A binder for this site on methylated-DNA--[protein]-cysteine S-methyltransferase, a DNA repair enzyme from Pseudomonadota, has to cover a chemically mixed surface made largely of loops. Prolines, aliphatic side chains and a tyrosine lie among charged groups and backbone amides, so burying the nonpolar parts risks taking water away from their polar neighbors. All structures and binding effects described here are computed, and none is an experimental measurement.

Target sequence: MNHALEIITILGPIVIKSDGYAITSLNFGQIRSKTPQKTLPVLNEASKQLYSYFKNISFKFTVPINPSGTDFQLNVWNYLSNIPYGETKTYGAIANILNTSPRAIGAACSRNPILIVIPCHRVLGSNGNLGGFSGGSGINTKICLLKHENANQNLYLKQKS

Starting minibinder, 87 residues: SSASSASIRRLREALRRALRRDKRRARERGEEAYGAGDDFMIKNILDKVEEAGLTEEEIEELVRLLDEGRTEEFFRRLFEILRRKRQ

Predicted complex (target, then binder):
């Protein structure tokens, strides 16, 4: 079932998709079709929350999510969803907690289907590395999200030098 | 003031019933089948309900909406309640 909503944010257009019950996808881009998309309460709520996220000093998403993935990916994404606004974790710290490798954490982050709401941008490398970001303008989008949240300013300042 | 464990279990079962119903209808239309992501989604919703501290009455209303097949109304009401609890 394809239900999608396009919104324009300060970081560009975002498409949000739902399965009728929960958000299944949030990615930068535009809806490719001119066909009208059916609106749903969960899509309208996700849109409102995303706008509030960009407007406020702090925000916690309450819109339900249902990402598709392996049991391992779901476990990683669930952990990421609990990293508070304005805080960060390293790939290594998460790997230790979940009894896996930092590379496996990075791979799961790169497959995150619901950007921002599952906050993979809050996961950084060690030793001044920001790591990657698989949406928008890549690392620049990650930096913008971190700056918006006023998160770990010293780390991404070091990365830029 | 927050709802009991029994009320949360009733909401969980109502969500499971609603998803099974919708999944069966989707299969009849040749669409997506029930998968592991449904358990993730139900837990995700229940965690938000528990964190917000919904009352017994609020949960009973939500269960009724689900059992009556009023899924869009369930979500509208859920989000209204969650917004009020944030204030």
């Amino acid at each position: 079932m394809n239900h999608a909503l396009e919104i324009i944010t300060i970081l560009g257009p975002i498409v949000i998709k739902s399965d009728g019950y929960a958000i299944t996808s949030l990615n930068f881009g535009q809806i490719r079709s001119k066909t009208p998309q059916k609106t749903l309460p969960v899509l309208n709520e996700a849109s409102k929350q995303l706008y509030s996220y960009f407007k406020n000093i702090s925000f916690k998403f309450t819109v339900p999510i249902n990402p598709s993935g392996t049991d391992f990916q779901l476990n990683v994404w669930n952990y990421l969803s609990n990293i508070p606004y304005g805080e960060t974790k390293t790939y290594g710290a998460i790997a230790n907690i979940l009894n896996t490798s930092p590379r496996a954490i990075g791979a799961a982050c790169s497959r995150n289907p619901i950007l921002i709401v599952i906050p993979c941008h809050r996961v950084l490398g060690s030793n001044g590395n920001l790591g990657g970001f698989s949406g928008g303008s890549g690392i620049n989008t990650k930096i913008c999200l971190l700056k918006h949240e006023n998160a770990n300013q010293n780390l991404y300042l070091k990365q830029k030098s | 003031s927050s709802a009991s464990s029994a009320s949360i279990r009733r909401l969980r079962e109502a969500l499971r019933r609603a998803l099974r119903r919708d999944k069966r209808r989707a299969r009849e239309r040749g669409e997506e089948a029930y998968g592991a992501g449904d358990d993730f989604m139900i837990k995700n919703i229940l965690d938000k309900v528990e964190e917000a501290g919904l009352t017994e009455e609020e949960i009973e209303e939500l269960v009724r909406l689900l059992d009556e097949g009023r899924t869009e109304e369930f979500f509208r009401r859920l989000f209204e309640i969650l917004r009020r609890k944030r204030q």

In the starting design, the binder's helix 1 meets target Tyr21. Helix 2 follows the target loop from Lys60 to Pro67, while helix 4 covers target Tyr21, Pro41, Val42 and Glu45 and reaches Thr62. Every swap is in the binder and is made on the best design so far.

## Variant 1: Phe75Met

With Phe75Met in helix 4, the modelled interaction gets stronger. The phenylalanine packs only against target Tyr21, whereas the methionine also reaches target Pro41 and Val42. A flexible, unbranched side chain probably follows this uneven nonpolar patch better than a rigid ring. Binder Thr71 also gains a hydrogen bond to target Tyr21, and binder Lys48 now rests against target Pro64. Met75 is carried forward.

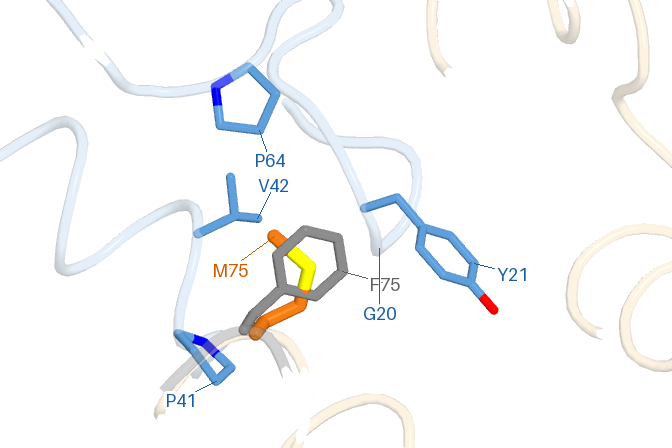
Phe75Met near target Tyr21, Pro41 and Val42, with the old side chain in gray, the new one in orange and target residues in blue. The close-ups each come from a single predicted structure, whose polar contacts are dashed; only those that persist from model to model count as bonds in the text.

## Variant 2: Ala36Leu

Ala36Leu, in the loop before helix 2, lowers predicted affinity. The alanine only grazes target Asn66, and the leucine finds no lasting partner. The swap may add nonpolar surface without burying it in this design, although the contacts offer little explanation. Ala36 stays.

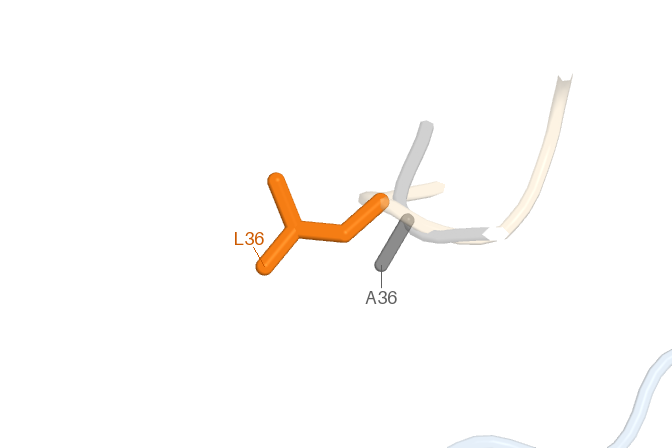
Ala36Leu, with no target residue near enough to be drawn.

## Variant 3: Arg76Gln

The helix 4 swap Arg76Gln is predicted to destabilize the complex. Both side chains lie against target Pro41, and binder Tyr34 even gains a contact with target Asp19. The contacts therefore do not explain the loss, which could reflect the shorter side chain or the missing positive charge. Arg76 is retained.

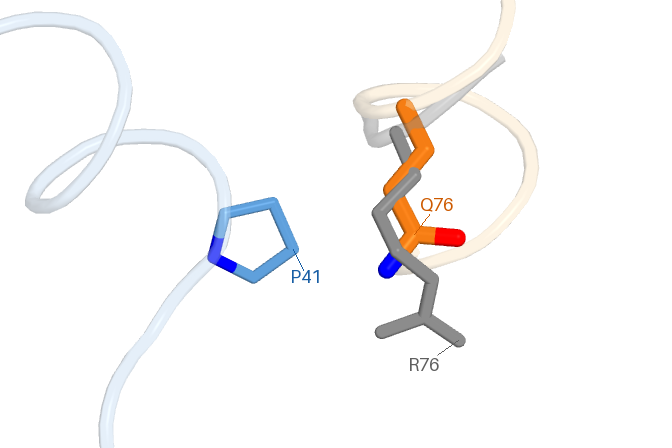
Arg76Gln beside target Pro41.

## Variant 4: Ala18Gly and Glu72His

Predicted affinity falls when Ala18Gly in helix 1 is paired with Glu72His in helix 4. Position 18 makes only glancing contact with target Tyr21 in either form. His72 keeps the glutamate's packing against target Pro41 and adds Leu40, but gives up the salt bridge to target Lys38. That loss may matter, as may glycine's tendency to loosen a helix. The two effects cannot be separated, and neither swap is kept.

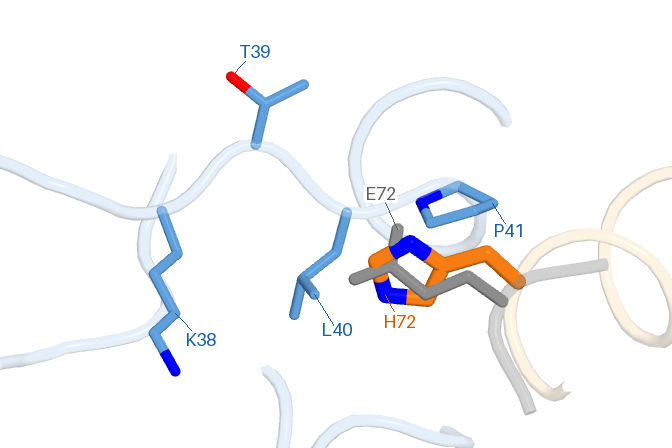
Glu72His with target Lys38, Leu40 and Pro41.

## Variant 5: Asp22Asn and Arg76Gln

Combining Asp22Asn in helix 1 with Arg76Gln makes the modelled interaction weaker. Asn22 preserves the aspartate's hydrogen bond to target Tyr21, and Gln76 still meets target Pro41. A neutral amide is generally a poorer acceptor than a carboxylate, but Arg76Gln is already unfavorable alone, so the asparagine's share is unknown. The best design so far is unchanged.

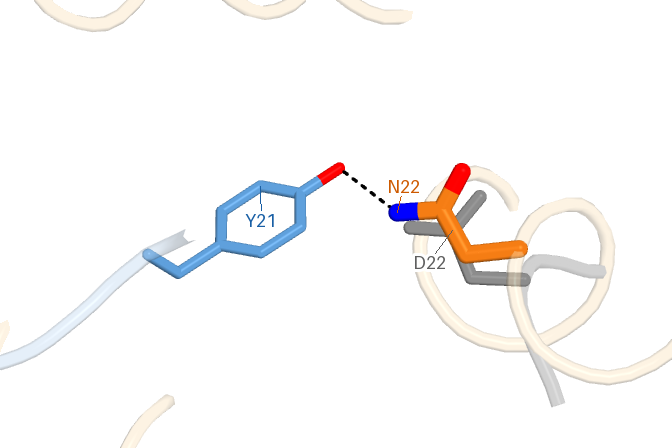
Asp22Asn next to target Tyr21.

## Variant 6: Asp22Asn and Phe40Gln

Asp22Asn together with Phe40Gln in helix 2 is predicted to destabilize the complex severely, and the binder can no longer be placed reliably. Before the swaps, Asp22 hydrogen-bonds to target Tyr21, and Phe40 lies across target Ile65, Pro67, Leu74 and Asn78. Glutamine is a poor substitute for an aromatic ring on such a largely nonpolar patch. Since Asn22 keeps its hydrogen bond in variant 5, the lost ring is the likelier cause, though it is not tested alone. Both swaps are discarded.

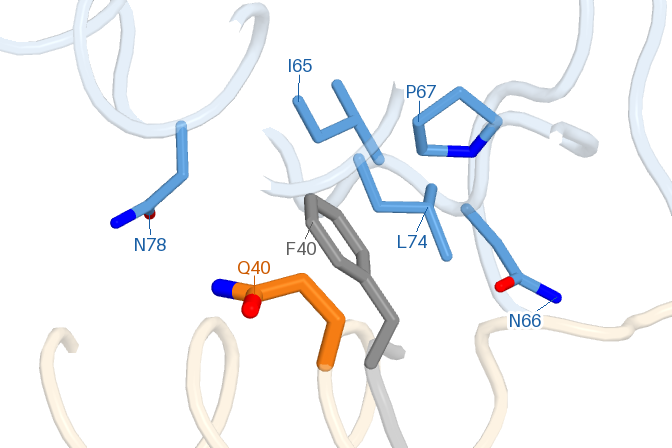
Phe40Gln facing target Ile65, Pro67, Leu74 and Asn78.

## Variant 7: Leu15Glu and Ala36Thr

With Leu15Glu in helix 1 and Ala36Thr in the loop, predicted affinity falls steeply and the binding position becomes uncertain. The original residues only brush the target, Leu15 at Tyr21 and Ala36 at Asn66, so lost contacts hardly account for the result. One possibility is that a charge in place of leucine disturbs the packing of the binder's own helices. Neither swap is adopted.

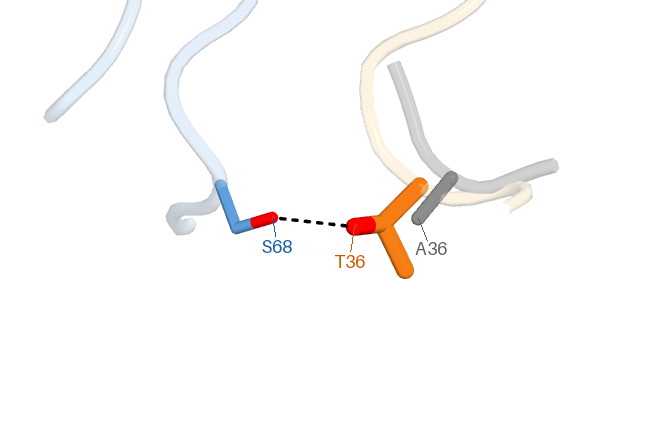
Ala36Thr near target Ser68.

## Variant 8: Asp38Asn and Arg86Val

The loop swap Asp38Asn and the helix 4 swap Arg86Val are together predicted to stabilize the complex. Asp38 has no persistent target contact, while Asn38 comes lightly against target Asn66. At position 86, a hydrogen bond to target Thr62 gives way to packing on the same residue. Threonine's methyl group can suit a small nonpolar neighbor, and a neutral amide is easier than a carboxylate to bring into an interface. Either could contribute, and both swaps are carried forward.

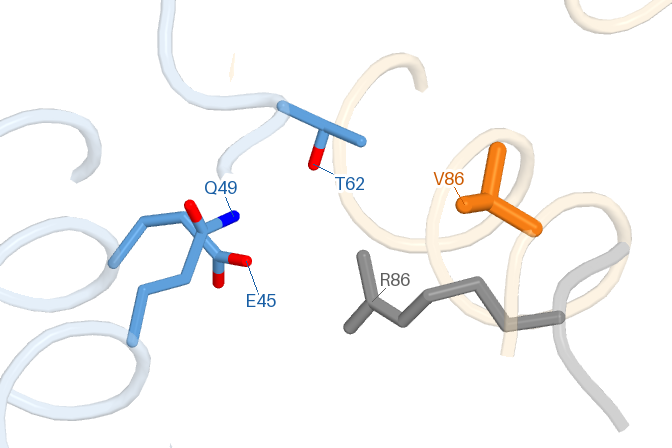
Arg86Val with target Glu45, Gln49 and Thr62.

## Variant 9: Gly35Asp and Met41Ile

The modelled interaction gets much weaker with Gly35Asp in the loop and Met41Ile in helix 2. Gly35 has no regular partner, and Asp35 just reaches target Ser68. Ile41 meets the same target residues as the methionine, namely Tyr21, Ala22 and Asn66, and binder Asp22, Tyr34 and Phe40 even gain packing. The contacts leave the loss unexplained. The loop may need glycine's backbone freedom, or the branched isoleucine may fit less comfortably. Gly35 and Met41 remain.

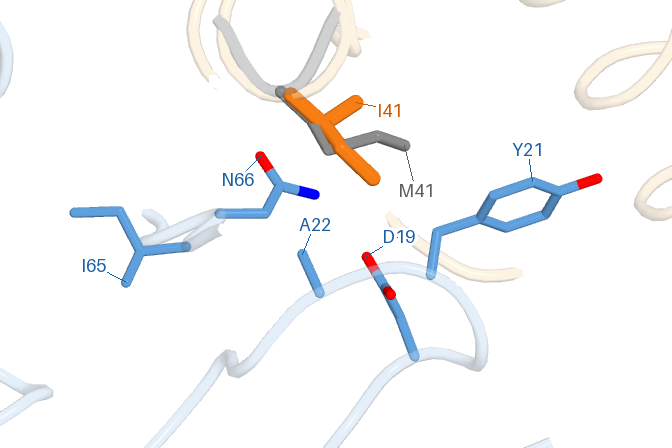
Met41Ile among target Tyr21, Ala22 and Asn66.

## Variant 10: Glu72Arg and Arg76Gln

Glu72Arg with Arg76Gln leaves predicted affinity about the same. Both positions still pack against target Pro41, the salt bridge to target Lys38 disappears, and binder Tyr34 picks up target Asp19. Arg72 might make up for the arginine removed one helical turn away, though the surrounding design has also changed since variant 3. The salt bridge appears dispensable in this combination, so its loss alone may not explain variant 4. The pair is not kept.

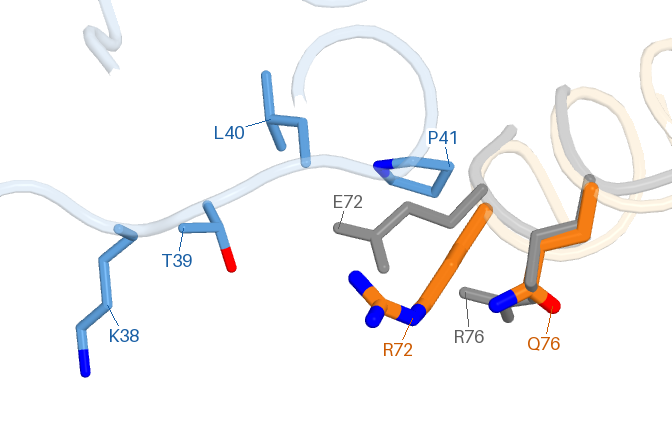
Glu72Arg and Arg76Gln near target Lys38 and Pro41.

## Variant 11: Lys48Asp and Phe79Arg

Introducing Lys48Asp in helix 2 and Phe79Arg in helix 4 is predicted to destabilize the complex greatly, leaving no dependable binding arrangement. Lys48 normally lies along target Thr62, Val63 and Pro64, and Phe79 covers target Pro41, Val42, Glu45 and Pro64. Aspartate lacks lysine's long hydrocarbon stretch, while arginine brings a charge to a mostly nonpolar patch. Either change could be disruptive, and both are dropped.

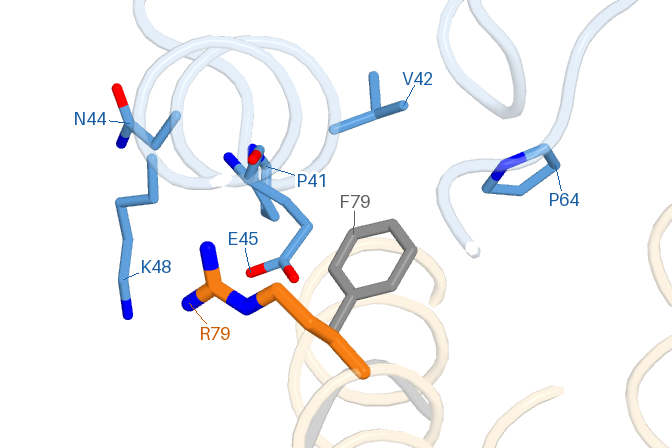
Phe79Arg with target Pro41, Val42, Glu45 and Pro64, the variant being laid onto the earlier design's pose.

## Variant 12: Ala36Leu and Leu82Val

Predicted affinity rises when Ala36Leu accompanies Leu82Val in helix 4. Val82 packs against target Thr62, which the leucine only skims, and Leu36 lightly touches target Asp19 where the alanine has no steady partner.

The wider interface shifts too. Binder Leu15 replaces Leu19 against target Tyr21, binder Phe40 trades target Ile65 for Asn66, binder Asn44 gains target Pro64, and binder Lys48 loses target Val63. The smaller valine may let the helices settle differently. Ala36Leu is unfavorable alone in variant 2, which hints at Val82 as the source of the gain, but the leucine may behave differently now that Asn38 is nearby. Both swaps are carried forward.

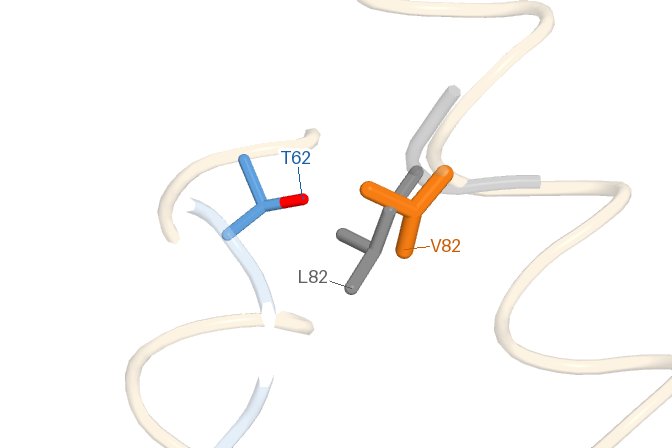
Leu82Val beside target Thr62.

## Variant 13: Leu36Asp and Asn38Trp

Two loop swaps, Leu36Asp and Asn38Trp, make the modelled interaction far weaker. In the best design so far, Asn38 hydrogen-bonds to target Asn66 and Leu36 sits close to target Asp19. Neither replacement holds a target contact. Binder Asn44 also loses its packing against target Pro64 and Ile65, although binder Leu19, Phe40 and Met41 gain contacts. Tryptophan may be too bulky to stand in for the small amide, and Asp36 may be repelled by target Asp19. Leu36 and Asn38 stay.

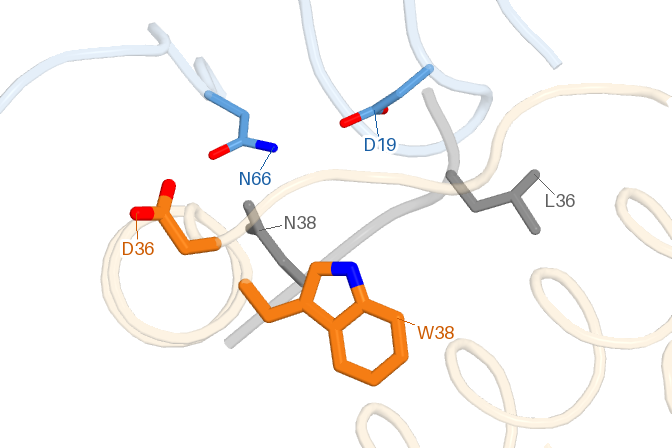
Asn38Trp and Leu36Asp with target Asp19 and Asn66.

## Variant 14: Asn38Asp and Phe40Leu

Asn38Asp combined with Phe40Leu brings a large fall in predicted affinity, with no convincing placement of the binder. The swaps alter both the hydrogen bond to target Asn66 and the ring that covers target Asn66, Pro67 and Leu74. Aspartate cannot donate a side-chain hydrogen bond as asparagine can, and leucine offers a smaller, less flat surface than phenylalanine. Their separate effects are unknown, and neither is retained.

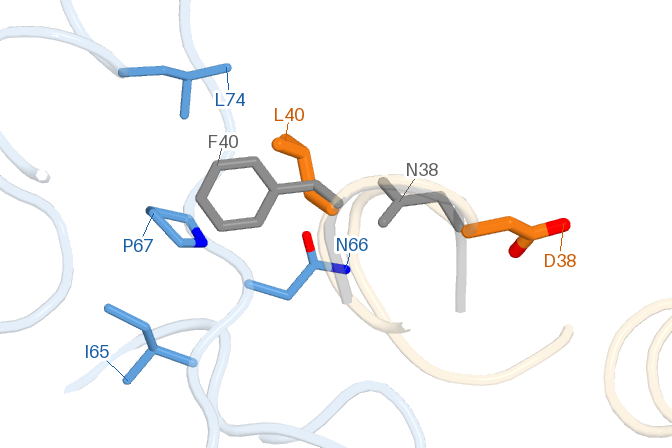
Phe40Leu and Asn38Asp near target Asn66, Pro67 and Leu74, the variant being laid onto the earlier design's pose.

## Variant 15: Asn38Asp and Met75Phe

Restoring two starting residues through Asn38Asp and Met75Phe is predicted to destabilize the complex sharply, and no well-defined binding mode remains. The swaps replace the amide bonded to target Asn66 and the methionine lying on target Tyr21 and Pro41. Variant 1 already favors methionine, while the Asp38 shared with variant 14 casts suspicion on the carboxylate. Because the starting design accommodates both residues, the severity probably depends on the swaps accepted since. The pair is discarded.

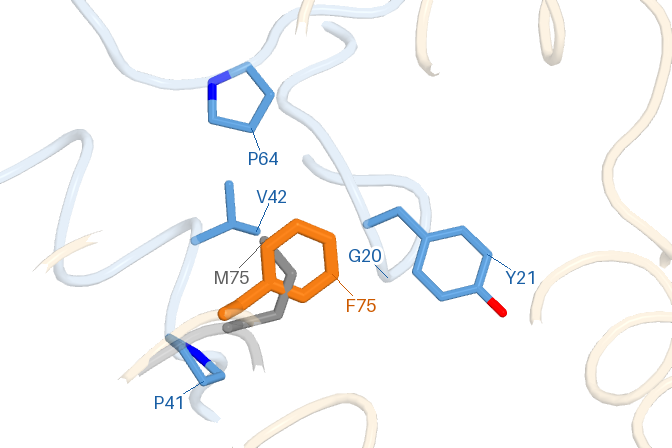
Met75Phe near target Tyr21, Pro41 and Val42.

## What the target wants from a binder

The best design overall is variant 12, which carries Ala36Leu, Asp38Asn, Phe75Met, Leu82Val and Arg86Val. Its predicted affinity is far above that of the starting design, and its interface is modelled with confidence.

Final sequence: SSASSASIRRLREALRRALRRDKRRARERGEEAYGLGNDFMIKNILDKVEEAGLTEEEIEELVRLLDEGRTEEFMRRLFEIVRRKVQ

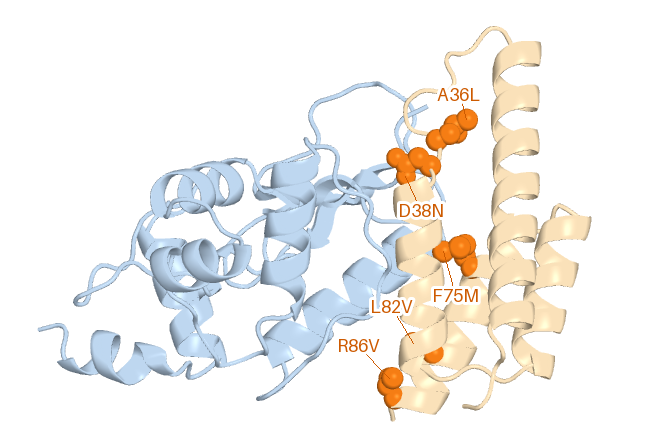
The final complex, with the target in pale blue, the binder in pale orange and side chains that differ from the start as orange spheres.

The predictions favor well-fitted nonpolar cover over target Tyr21, Pro41, Val42 and Pro64. Binder Leu15, Met41, Ile45, Thr71 and Met75 surround the tyrosine, and Phe79 spans the two prolines and the valine. Flexible methionine is preferred to phenylalanine at position 75, and arginine to glutamine when position 76 changes alone. Evidence from paired swaps supports keeping an aromatic ring at position 40 over target Pro67 and Leu74, the long Lys48 beside target Thr62, and compact valines at positions 82 and 86, of which Val82 packs against that threonine in the final model.

Polar contacts complete the interface. Binder Asp22 hydrogen-bonds to target Tyr21, Asn38 to target Asn66, and Asn44 to the backbone of target Ile65. Binder Arg83 pairs with target Glu45 and Glu72 with target Lys38, although the latter bridge can be lost in at least one combination without a predicted cost.

The predictions disfavor designs that put polar or charged side chains at binder positions 15, 40 or 79, shrink the ring at 40, place tryptophan at 38, or introduce aspartate at 35, 36, 38 or 48. Each of these warnings comes from a paired swap, so it applies most firmly to the combination tested.